This post follows one small designed protein, a minibinder of 85 residues, against the LCCL domain-containing protein from Agaricales. Every structure and every outcome here comes from a computer model; nothing has been measured in a lab.

The target sequence: MAAPSDFTTLNLSGNWVMNKSLSDSTEEILTLQGMGWLKRKAISIGTITVNLKHYKDDGGVEHIDIEQFITGGIPASNEMRTLDWTPRESDDKTFGQVIGKTRRAKAEELDVEFLKNGWTPDTLEQGLVHSYVESNTPKSGTSWIASQTWGFETINGERRYARHLKFTGPKGEDIEARLVYDYLGPLDV

The starting binder: NEEEDEKYDKVFKKFKKEAEKFLRKAIKNGKTKVSEEEIDSLFELFKKLMKENGIDEEDFDDQELLLKILIKEMLEKLLKELEKQ

Computed backbone of the complex, before any changes:
Amino acid sequence: MAAPSDFTTLNLSGNWVMNKSLSDSTEEILTLQGMGWLKRKAISIGTITVNLKHYKDDGGVEHIDIEQFITGGIPASNEMRTLDWTPRESDDKTFGQVIGKTRRAKAEELDVEFLKNGWTPDTLEQGLVHSYVESNTPKSGTSWIASQTWGFETINGERRYARHLKFTGPKGEDIEARLVYDYLGPLDV
Amino acid sequence: NEEEDEKYDKVFKKFKKEAEKFLRKAIKNGKTKVSEEEIDSLFELFKKLMKENGIDEEDFDDQELLLKILIKEMLEKLLKELEKQ
């Protein structure tokens, strides 16, 4: 349930499940991203699991490969993140045409307080994973920005994997949400 | 859009009430799991309620598998909740 003590932002590899009781609702965010009622309801009712593969390539560049599933192993998204802050276009099954970039960032490099606060000392020392994803508006017809930091927090005395999301919607909506994940176990061999 | 979301939410609430009635009866008969036949029947009820409330059938044909899985998950969670009462 809680993250093992040896999990840090330097090693996120594993199977994780969203802890909905500790997480803020994403309903408004998903609506503003243009997600239809059915998918939003499935996310609301279903169990959200995430497989993360966190590794360095031969050149020392960090990668995080992400597979998300809704109840019963139904694929929701499949992302390959290179932590080099280079914009990359993709066609996400759930969020549509997007442009994303990812980096390791110290809190001092961030200008949004919600993305910087609440983290454990080891997370602050090692750096947060900063995910910046925006709609590819010419291709998608939607308009939004989802900026997230990933790290570890102590919640009710327990170490938890958390993501802080700052969302900017098409009419300038400003929504902040914390998403909390429980550890399920190691990836399959 | 918000207006169409309200239609879906209204239909879903009506469906949940009917499903709850069904599940309460099933619990009294010792049932602990929802059969595929029961899911199919309740899924057809959901589609009927959507049509009766002006939701375009084309909107859910491409998503029928996801809709059926959504209904299955809702029914299983609702059954567990009702068993605790």
């Amino acid at each position: 349930m809680a993250a093992p003590s040896d999990f840090t932002t330097l090693n996120l590899s594993g199977n994780w499940v969203m802890n909905k009781s500790l997480s803020d609702s994403t309903e408004e965010i998903l609506t503003l991203q243009g997600m239809g009622w059915l998918k939003r309801k499935a996310i609301s009712i279903g169990t959200i699991t995430v497989n993360l593969k966190h590794y360095k390539d031969d050149g020392g560049v960090e990668h995080i490969d992400i597979e998300q599933f809704i109840t019963g192993g139904i694929p929701a998204s499949n992302e390959m993140r290179t932590l080099d802050w280079t914009p990359r276009e993709s066609d996400d099954k759930t969020f549509g045409q997007v442009i994303g970039k990812t980096r390791r960032a110290k809190a001092e490099e961030l200008d949004v307080e919600f993305l910087k606060n609440g983290w454990t000392p080891d997370t602050l020392e090692q750096g947060l994973v900063h995910s910046y994803v925006e709609s590819n508006t010419p291709k998608s017809g939607t308009s939004w920005i989802a900026s997230q930091t990933w790290g570890f927090e102590t919640i009710n005395g327990e170490r938890r994997y958390a993501r802080h999301l700052k969302f900017t919607g098409p009419k300038g909506e400003d929504i902040e949400a914390r998403l909390v994940y429980d550890y399920l176990g190691p990836l399959d061999v | 859009n918000e207006e169409e979301d309200e239609k879906y939410d209204k239909v879903f609430k009506k469906f949940k009430k009917e499903a709850e009635k069904f599940l309460r009866k099933a619990i009294k008969n010792g049932k602990t799991k929802v059969s595929e036949e029961e899911i199919d029947s309740l899924f057809e009820l959901f589609k009927k309620l959507m049509k009766e409330n002006g939701i375009d059938e084309e909107d859910f044909d491409d998503q029928e598998l996801l809709l059926k899985i959504l209904i299955k998950e809702m029914l299983e969670k609702l059954l567990k909740e009702l068993e605790k009462q």

The site on the target runs along a helix from Trp37 to Ile45, then takes in the loop and strand at Gly46 and Thr47 and a nearby stretch from Ile70 to Ile74. It is mostly greasy, with one large aromatic ring at Trp37 and positive charges at Lys39, Arg40 and Lys41. The binder meets it mainly with its helices 1 and 3. On helix 1, Asp5 pairs with Arg40, while Tyr8 and Phe12 lie against Trp37. On helix 3, Leu66, Leu67 and Leu70 cover the target's helix, and Glu73 reaches Ile45 and Thr71.

Mutations are tried in turn, each variant being compared with the parent, the best design so far.

## Leu66Tyr and Lys72Leu

What if helix 3 swaps a leucine for a tyrosine at 66 and a lysine for a leucine at 72? The pair is predicted to strengthen binding, and this variant becomes the parent. Leu66 touches only the target's Leu38; Tyr66 also covers Lys39 and Ala42, probably because its side chain is larger. Lys72 has no steady contact, and Leu72 lightly meets Thr71. The two mutations come together, so neither can claim the gain.

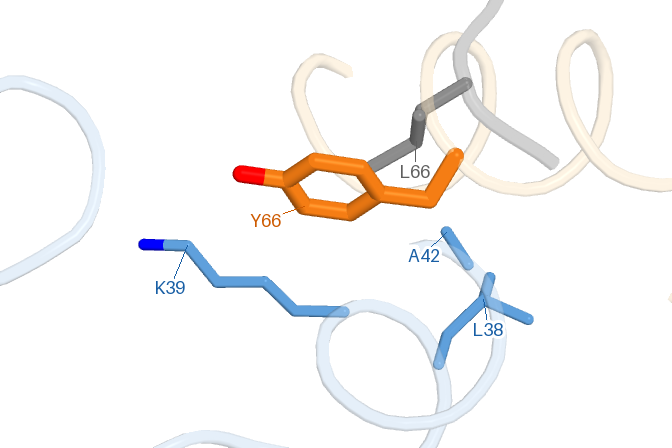
Leu66Tyr, with the old side chain in gray, the new one in orange and the target's Leu38, Lys39 and Ala42 in blue. Dashes in these pictures mark polar contacts in a single prediction; the text goes by what most predictions agree on, which may be fewer bonds.

## Tyr8Gln and Glu73Arg

Can helix 1 carry a glutamine at 8 while helix 3 carries an arginine at 73? This variant is predicted to weaken binding severely, and the parent stays. In the parent, Tyr8 lies on Trp37, and Glu73 hydrogen-bonds to Thr47 and Thr71. With both changed, the model finds no placement it trusts, so there are no new contacts to read. Reversing the charge at 73 may be part of the trouble.

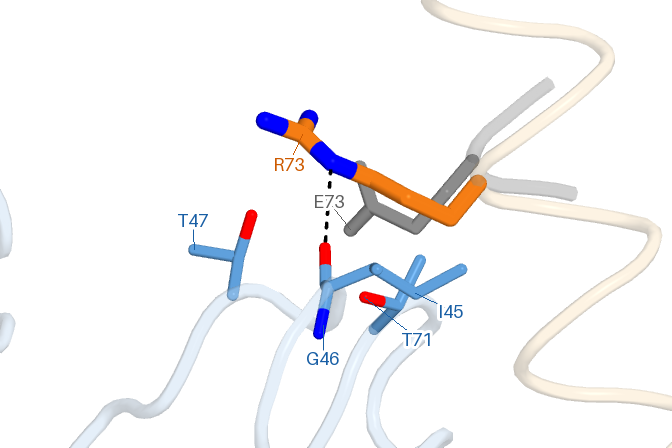
Glu73Arg beside the target's Ile45, Gly46, Thr47 and Thr71.

## Tyr66His and Leu70Phe

How do two ring-bearing side chains, histidine at 66 and phenylalanine at 70, suit the middle of helix 3? Together they are predicted to be strongly deleterious, so the parent is kept. Tyr66 had covered Leu38, Lys39 and Ala42, and Leu70 had covered Lys41, Ala42 and Ile45. The variant has no reliable modelled pose. Phenylalanine may simply be too bulky at 70, though the pairing leaves that unproven.

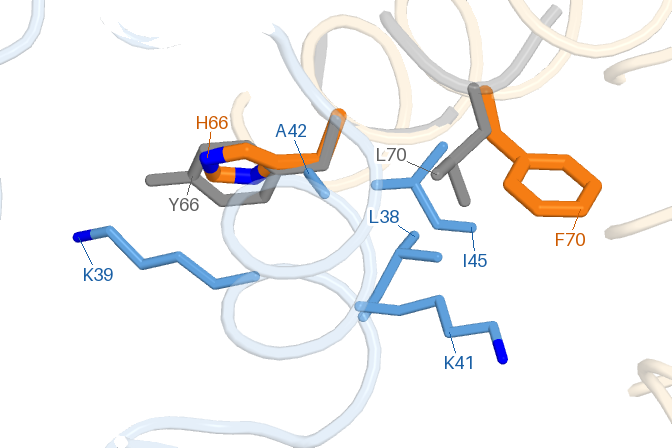
Tyr66His and Leu70Phe beside the target's Leu38, Lys39, Lys41, Ala42 and Ile45.

## Tyr8Phe and Leu65Tyr

What if a hydroxyl leaves helix 1 at 8 and another arrives on helix 3 at 65? The swap is predicted to weaken binding, and the parent stays. Phe8 still lies on Trp37. Tyr65 keeps Leu65's contact with Ile74 and adds Lys93 and a hydrogen bond to the backbone of Pro75. More contacts, then, but a poorer prediction, which the contacts themselves don't explain.

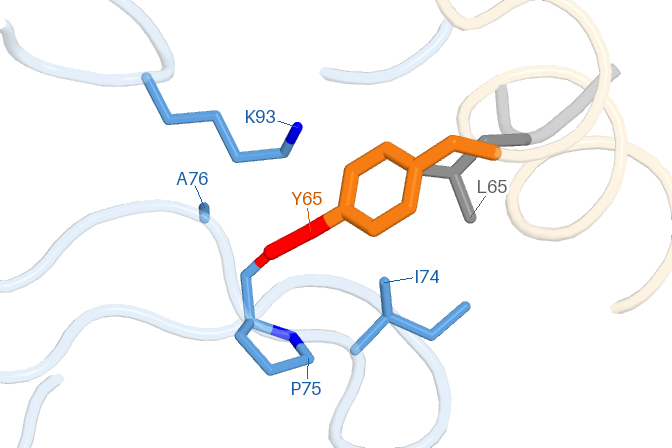
Leu65Tyr beside the target's Ile74, Pro75, Ala76 and Lys93.

## Leu75Tyr

Does a tyrosine at 75, also on helix 3, change anything? It is predicted to be beneficial, and the variant becomes the new parent. Neither Leu75 nor Tyr75 has a steady contact with the target, so the interface offers no reason. One possibility is that a more polar side chain suits a position away from the target.

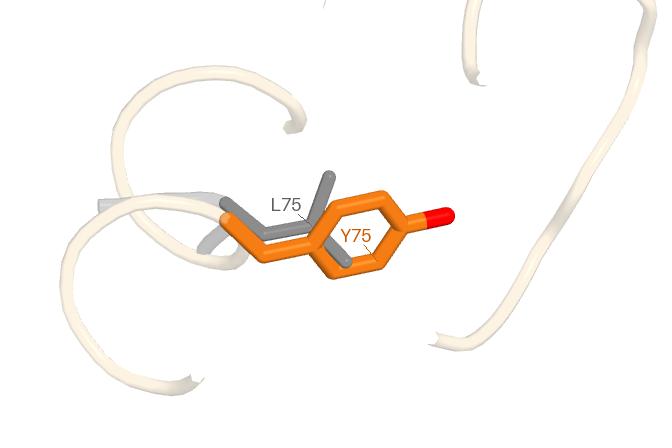
Leu75Tyr, with no target residue close enough to be drawn.

## Leu67Val and Glu73Tyr

Would helix 3 accept a slimmer valine at 67 and a tyrosine at 73? The combination is predicted to weaken binding, so the parent remains. Val67 still rests on Leu38, as Leu67 did. The visible change is at 73, where Glu73 touches Ile45, Gly46 and Thr71 and hydrogen-bonds to Thr47 and Thr71, while Tyr73 keeps only Ile45. Losing those polar contacts may well hurt, but the variant doesn't separate the two mutations.

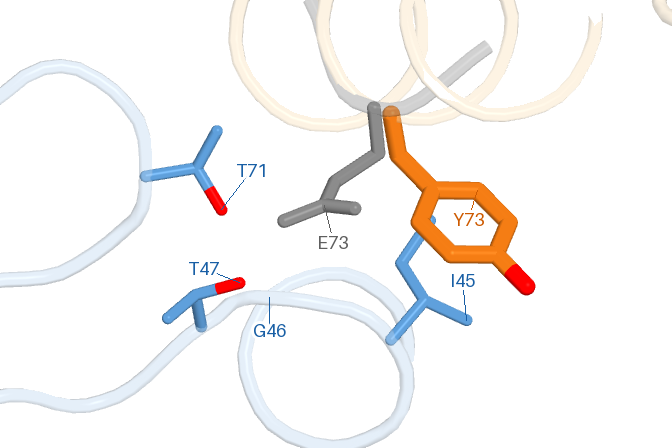
Glu73Tyr beside the target's Ile45, Gly46, Thr47 and Thr71.

## Phe46Trp and Lys68Ala

What do a larger ring at 46 on helix 2 and a trimmed side chain at 68 on helix 3 do together? They are predicted to be neutral, and the parent is kept. Trp46 covers Trp37 as well as the Leu38 that Phe46 already touched, while Ala68 gives up Lys68's contact with Ile74. The gain and the loss may cancel out.

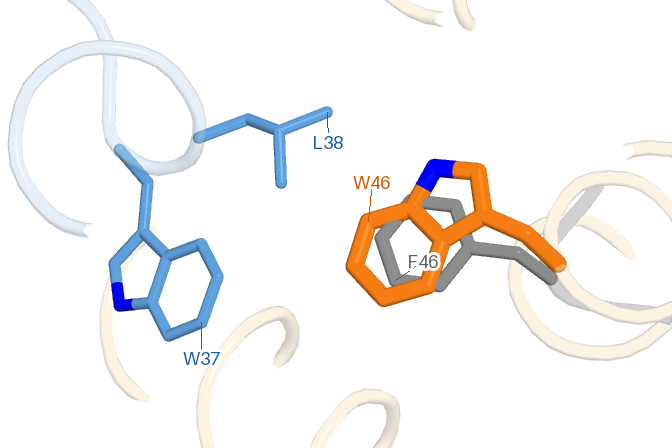
Phe46Trp beside the target's Trp37 and Leu38.

## Tyr8Gln

And glutamine at 8 on its own? It is predicted to weaken binding, and the parent stays. Gln8 still reaches Trp37, and neighbors even gain contacts: Asp9 with Lys41, Phe12 with Ile45, and Met50 with Trp37. Those additions don't rescue the prediction. Glutamine has no aromatic ring to set against Trp37, which may be what costs it.

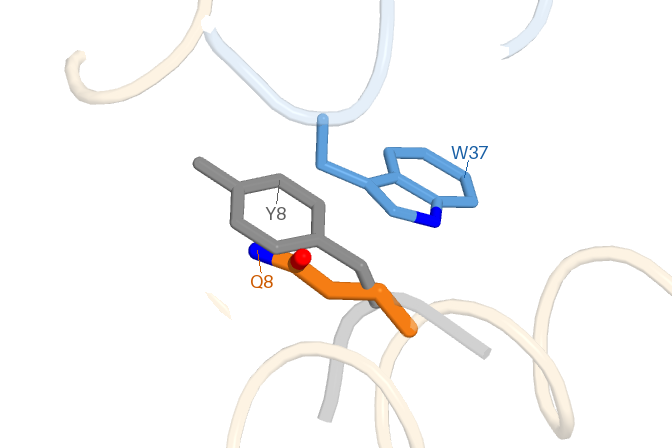
Tyr8Gln beside the target's Trp37.

## Tyr8Phe

What if position 8 keeps its ring and loses only the hydroxyl? This too is predicted to be deleterious, so the parent is unchanged. Both Tyr8 and Phe8 lie on Trp37, and no hydrogen bond from Tyr8 to the target is modelled. The contacts therefore don't account for the drop, though the hydroxyl's polarity is the only thing removed.

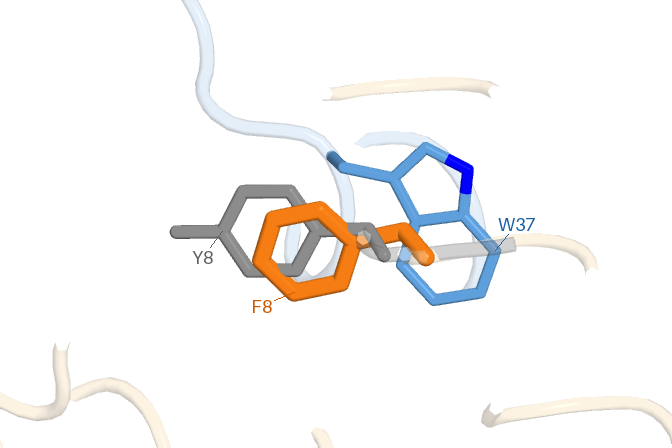
Tyr8Phe beside the target's Trp37.

## Leu70Ala and Leu72Ala

How much does helix 3 depend on the bulk of its leucines at 70 and 72? Cutting both to alanine is predicted to weaken binding dramatically, and the parent stays. Leu70 covers Lys41, Ala42 and Ile45; Ala70 just grazes Ile45. Position 72 goes from light contact with Thr71, Gly72 and Ile74 to Thr71 alone, and Leu67 loses Leu38. Alanine is probably too small to fill the space.

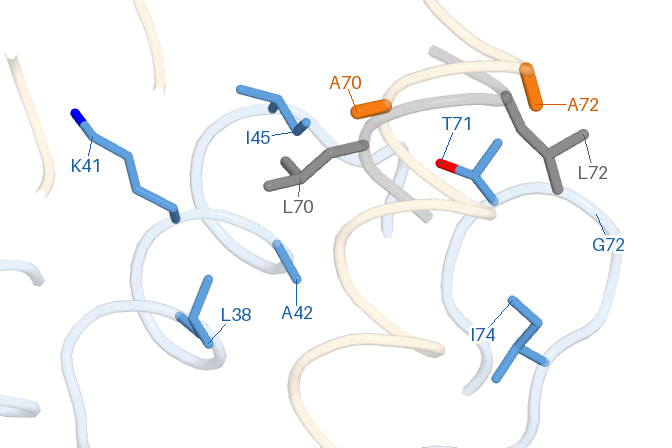
Leu70Ala and Leu72Ala beside the target's Leu38, Lys41, Ala42, Ile45, Thr71, Gly72 and Ile74.

## Leu72Lys

Can position 72 go back to the lysine of the starting design? The reversal is predicted to weaken binding, so the parent keeps Leu72. Lys72 still brushes Thr71 but leaves Gly72 and Ile74, and neighboring Lys68 also lets go of Ile74. A charged side chain is likely a poorer match than leucine for this partly greasy edge.

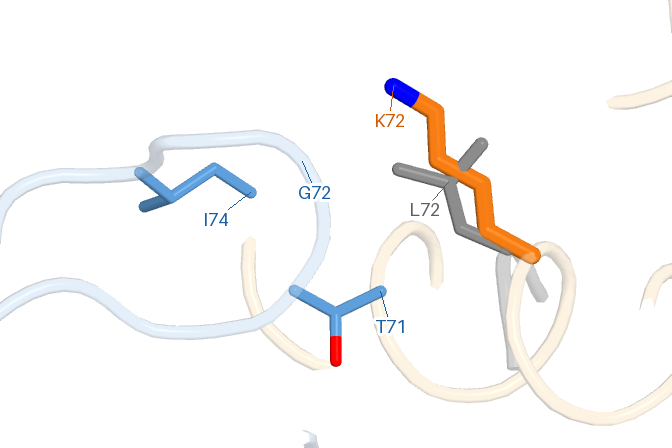
Leu72Lys beside the target's Thr71, Gly72 and Ile74.

## Tyr66Lys and Leu70Ala

What about a positive charge at 66 alongside a small side chain at 70? The pair is predicted to be severely deleterious, and the parent stays. Again the model settles on no trustworthy pose, so the parent's contacts at both positions have no readable replacement. Lys66 would sit near the target's Lys39, where like charges could repel, but Ala70 may be just as responsible.

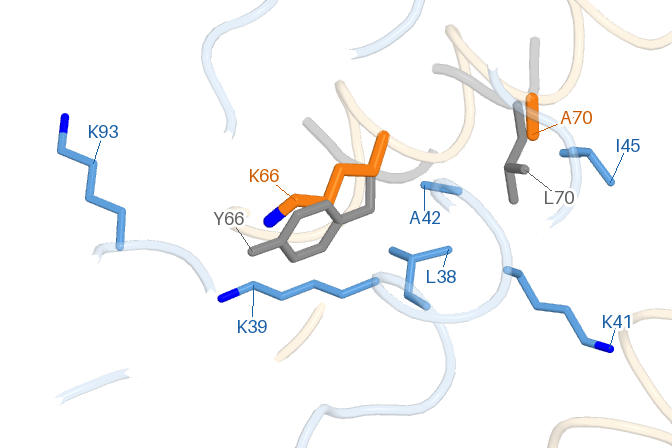
Tyr66Lys and Leu70Ala beside the target's Leu38, Lys39, Lys41, Ala42, Ile45 and Lys93.

## Ile55Val

Does trimming one carbon from a loop residue matter? Ile55Val is predicted to be neutral, and the parent is kept. Neither side chain has a steady contact with the target, and the two are alike in shape and greasiness, so a flat result is unsurprising.

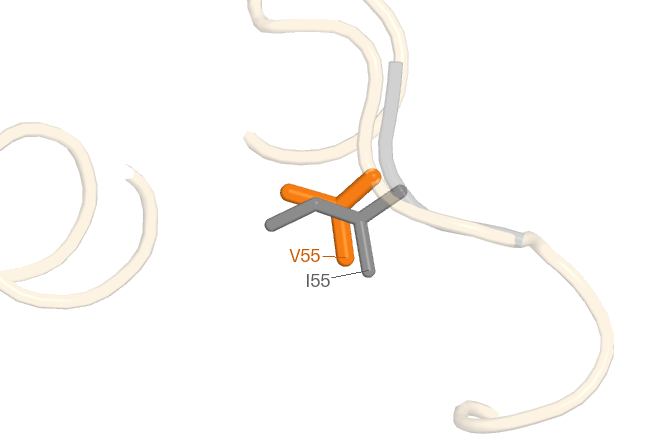
Ile55Val, with no target residue close enough to be drawn.

## Phe12Lys

What if the phenylalanine at 12 on helix 1 becomes a lysine? The mutation is predicted to weaken binding drastically, and the parent stays. Phe12 covers Trp37 and Lys41; Lys12 holds nothing steadily. The whole binder shifts, Asp5 loses its salt bridge with Arg40, and Asp9 loses its hydrogen bond to Trp37. A positive charge is a likely misfit beside Trp37 and Lys41.

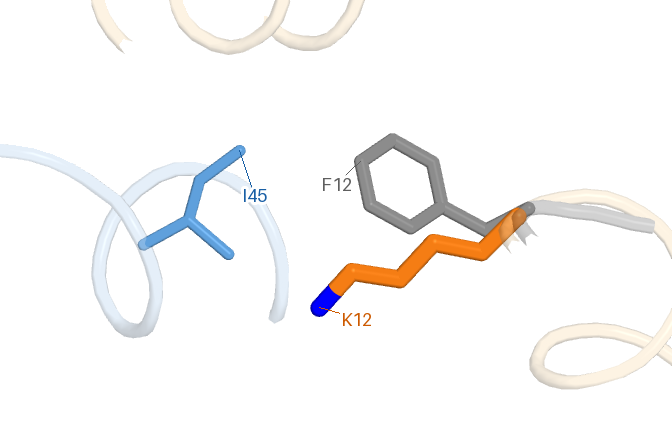
Phe12Lys, with the old binder laid onto the new pose and the target's Ile45 drawn.

## Tyr8Met and Ile69Leu

Could flexible, greasy side chains serve at 8 on helix 1 and 69 on helix 3? Together they are predicted to be strongly deleterious, so the parent remains. Met8 stays on Trp37, and Leu69 keeps Ile70 and Ile74 but loses Ala42. Nearby, Glu73 drops Gly46 and its hydrogen bond to the Thr47 backbone, which may contribute. The variant can't say which mutation matters more.

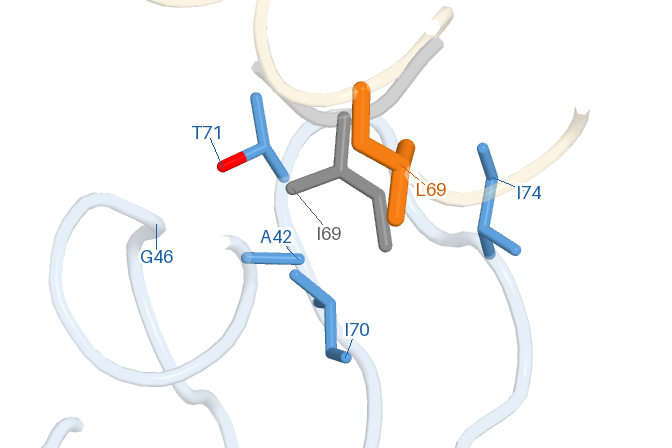
Ile69Leu beside the target's Ala42, Gly46, Ile70, Thr71 and Ile74.

## Ile69Ala

What does position 69 lose when cut down to alanine? The change is predicted to be neutral, and the parent is kept. Ile69 touches Ala42, Ile70 and Ile74, whereas the smaller Ala69 keeps only Ile70. Tyr66 picks up a contact with Ile70, which may make up some of the difference.

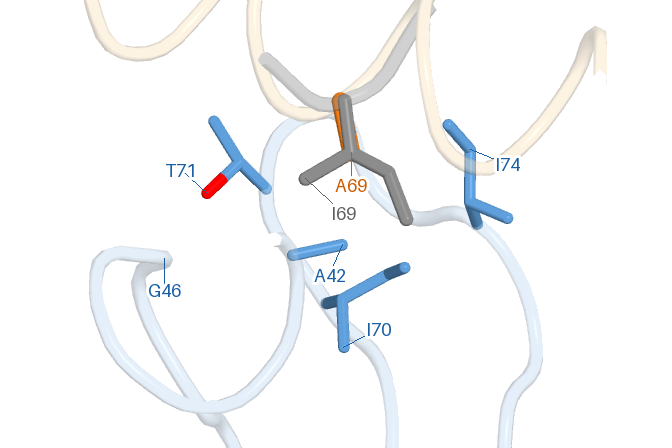
Ile69Ala beside the target's Ala42, Gly46, Ile70, Thr71 and Ile74.

## Asp9Glu and Tyr66Glu

Can glutamate stand in at both 9 on helix 1 and 66 on helix 3? This variant is predicted to be about even with the parent, which stays. Glu9 still touches Trp37 but loses Asp9's hydrogen bond to it. Glu66 keeps Tyr66's three contacts and adds a salt bridge with Lys39. That attraction between opposite charges may offset losses elsewhere, including Leu67's contact with Leu38.

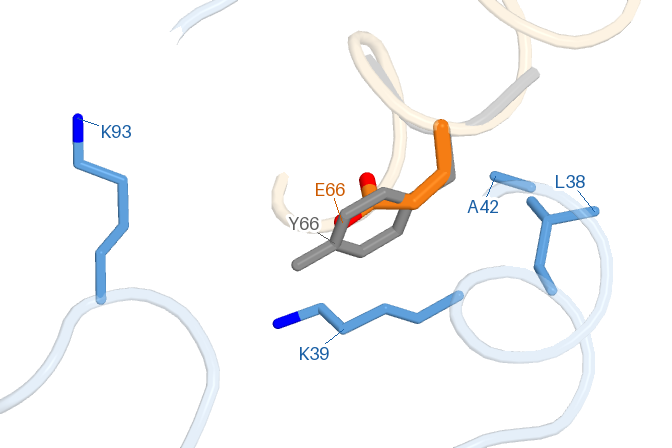
Tyr66Glu beside the target's Leu38, Lys39, Ala42 and Lys93.

## Asp5Glu and Leu70Ile

What if two side chains change while their chemistry stays the same, glutamate at 5 on helix 1 and isoleucine at 70 on helix 3? The pair is predicted to strengthen binding, and the variant becomes the parent. Glu5 keeps Trp37 and the salt bridge with Arg40, and Ile70 keeps Lys41, Ala42 and Ile45. The differences lie elsewhere: Phe12 gains Ile45, and Phe60 gains Trp37 and Leu38. These may help, but credit can't be divided between the mutations.

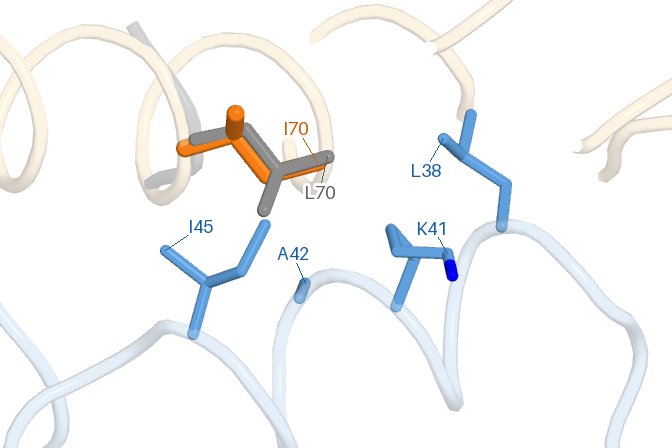
Leu70Ile beside the target's Leu38, Lys41, Ala42 and Ile45.

## The final design

That last variant is the best of the run, and it is predicted to bind far more strongly than the starting design. It carries Asp5Glu, Leu66Tyr, Leu70Ile, Lys72Leu and Leu75Tyr.

The final binder: NEEEEEKYDKVFKKFKKEAEKFLRKAIKNGKTKVSEEEIDSLFELFKKLMKENGIDEEDFDDQELYLKIIILEMYEKLLKELEKQ

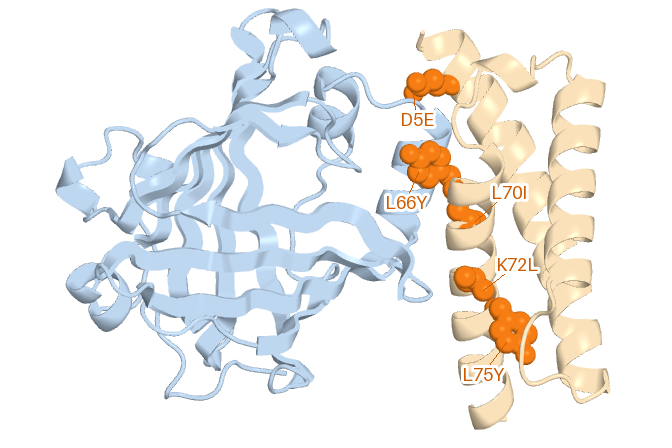
The whole final complex, target in pale blue and binder in pale orange, with the side chains that differ from the start as orange spheres.

## What this target wants from a binder

The predictions favor a greasy core with polar contacts around it. On helix 1, position 12 calls for a large aromatic side chain against Trp37 and Lys41; lysine there is strongly disfavored. Position 8 favors tyrosine: glutamine and phenylalanine each do worse alone, even though both still touch Trp37. An acid at 5 suits Arg40, and aspartate or glutamate can fill that role.

On helix 3, position 70 favors a mid-sized greasy side chain, leucine or isoleucine. Alanine and phenylalanine appear only in variants that fare far worse, always with a second mutation. Position 72 prefers leucine to lysine. Position 66 seems to accept tyrosine or glutamate, while lysine and histidine are doubtful, having been tried only alongside changes at 70. Glutamate at 73 looks worth keeping for its hydrogen bonds to Thr47 and Thr71, though both replacements came with other mutations.

Position 69 tolerates alanine, so not every contact counts equally. Tyr75 helps in the prediction without touching the target at all. The main things to avoid are positive charge facing the target's lysines and greasy patches, and side chains too small to fill the space at 70.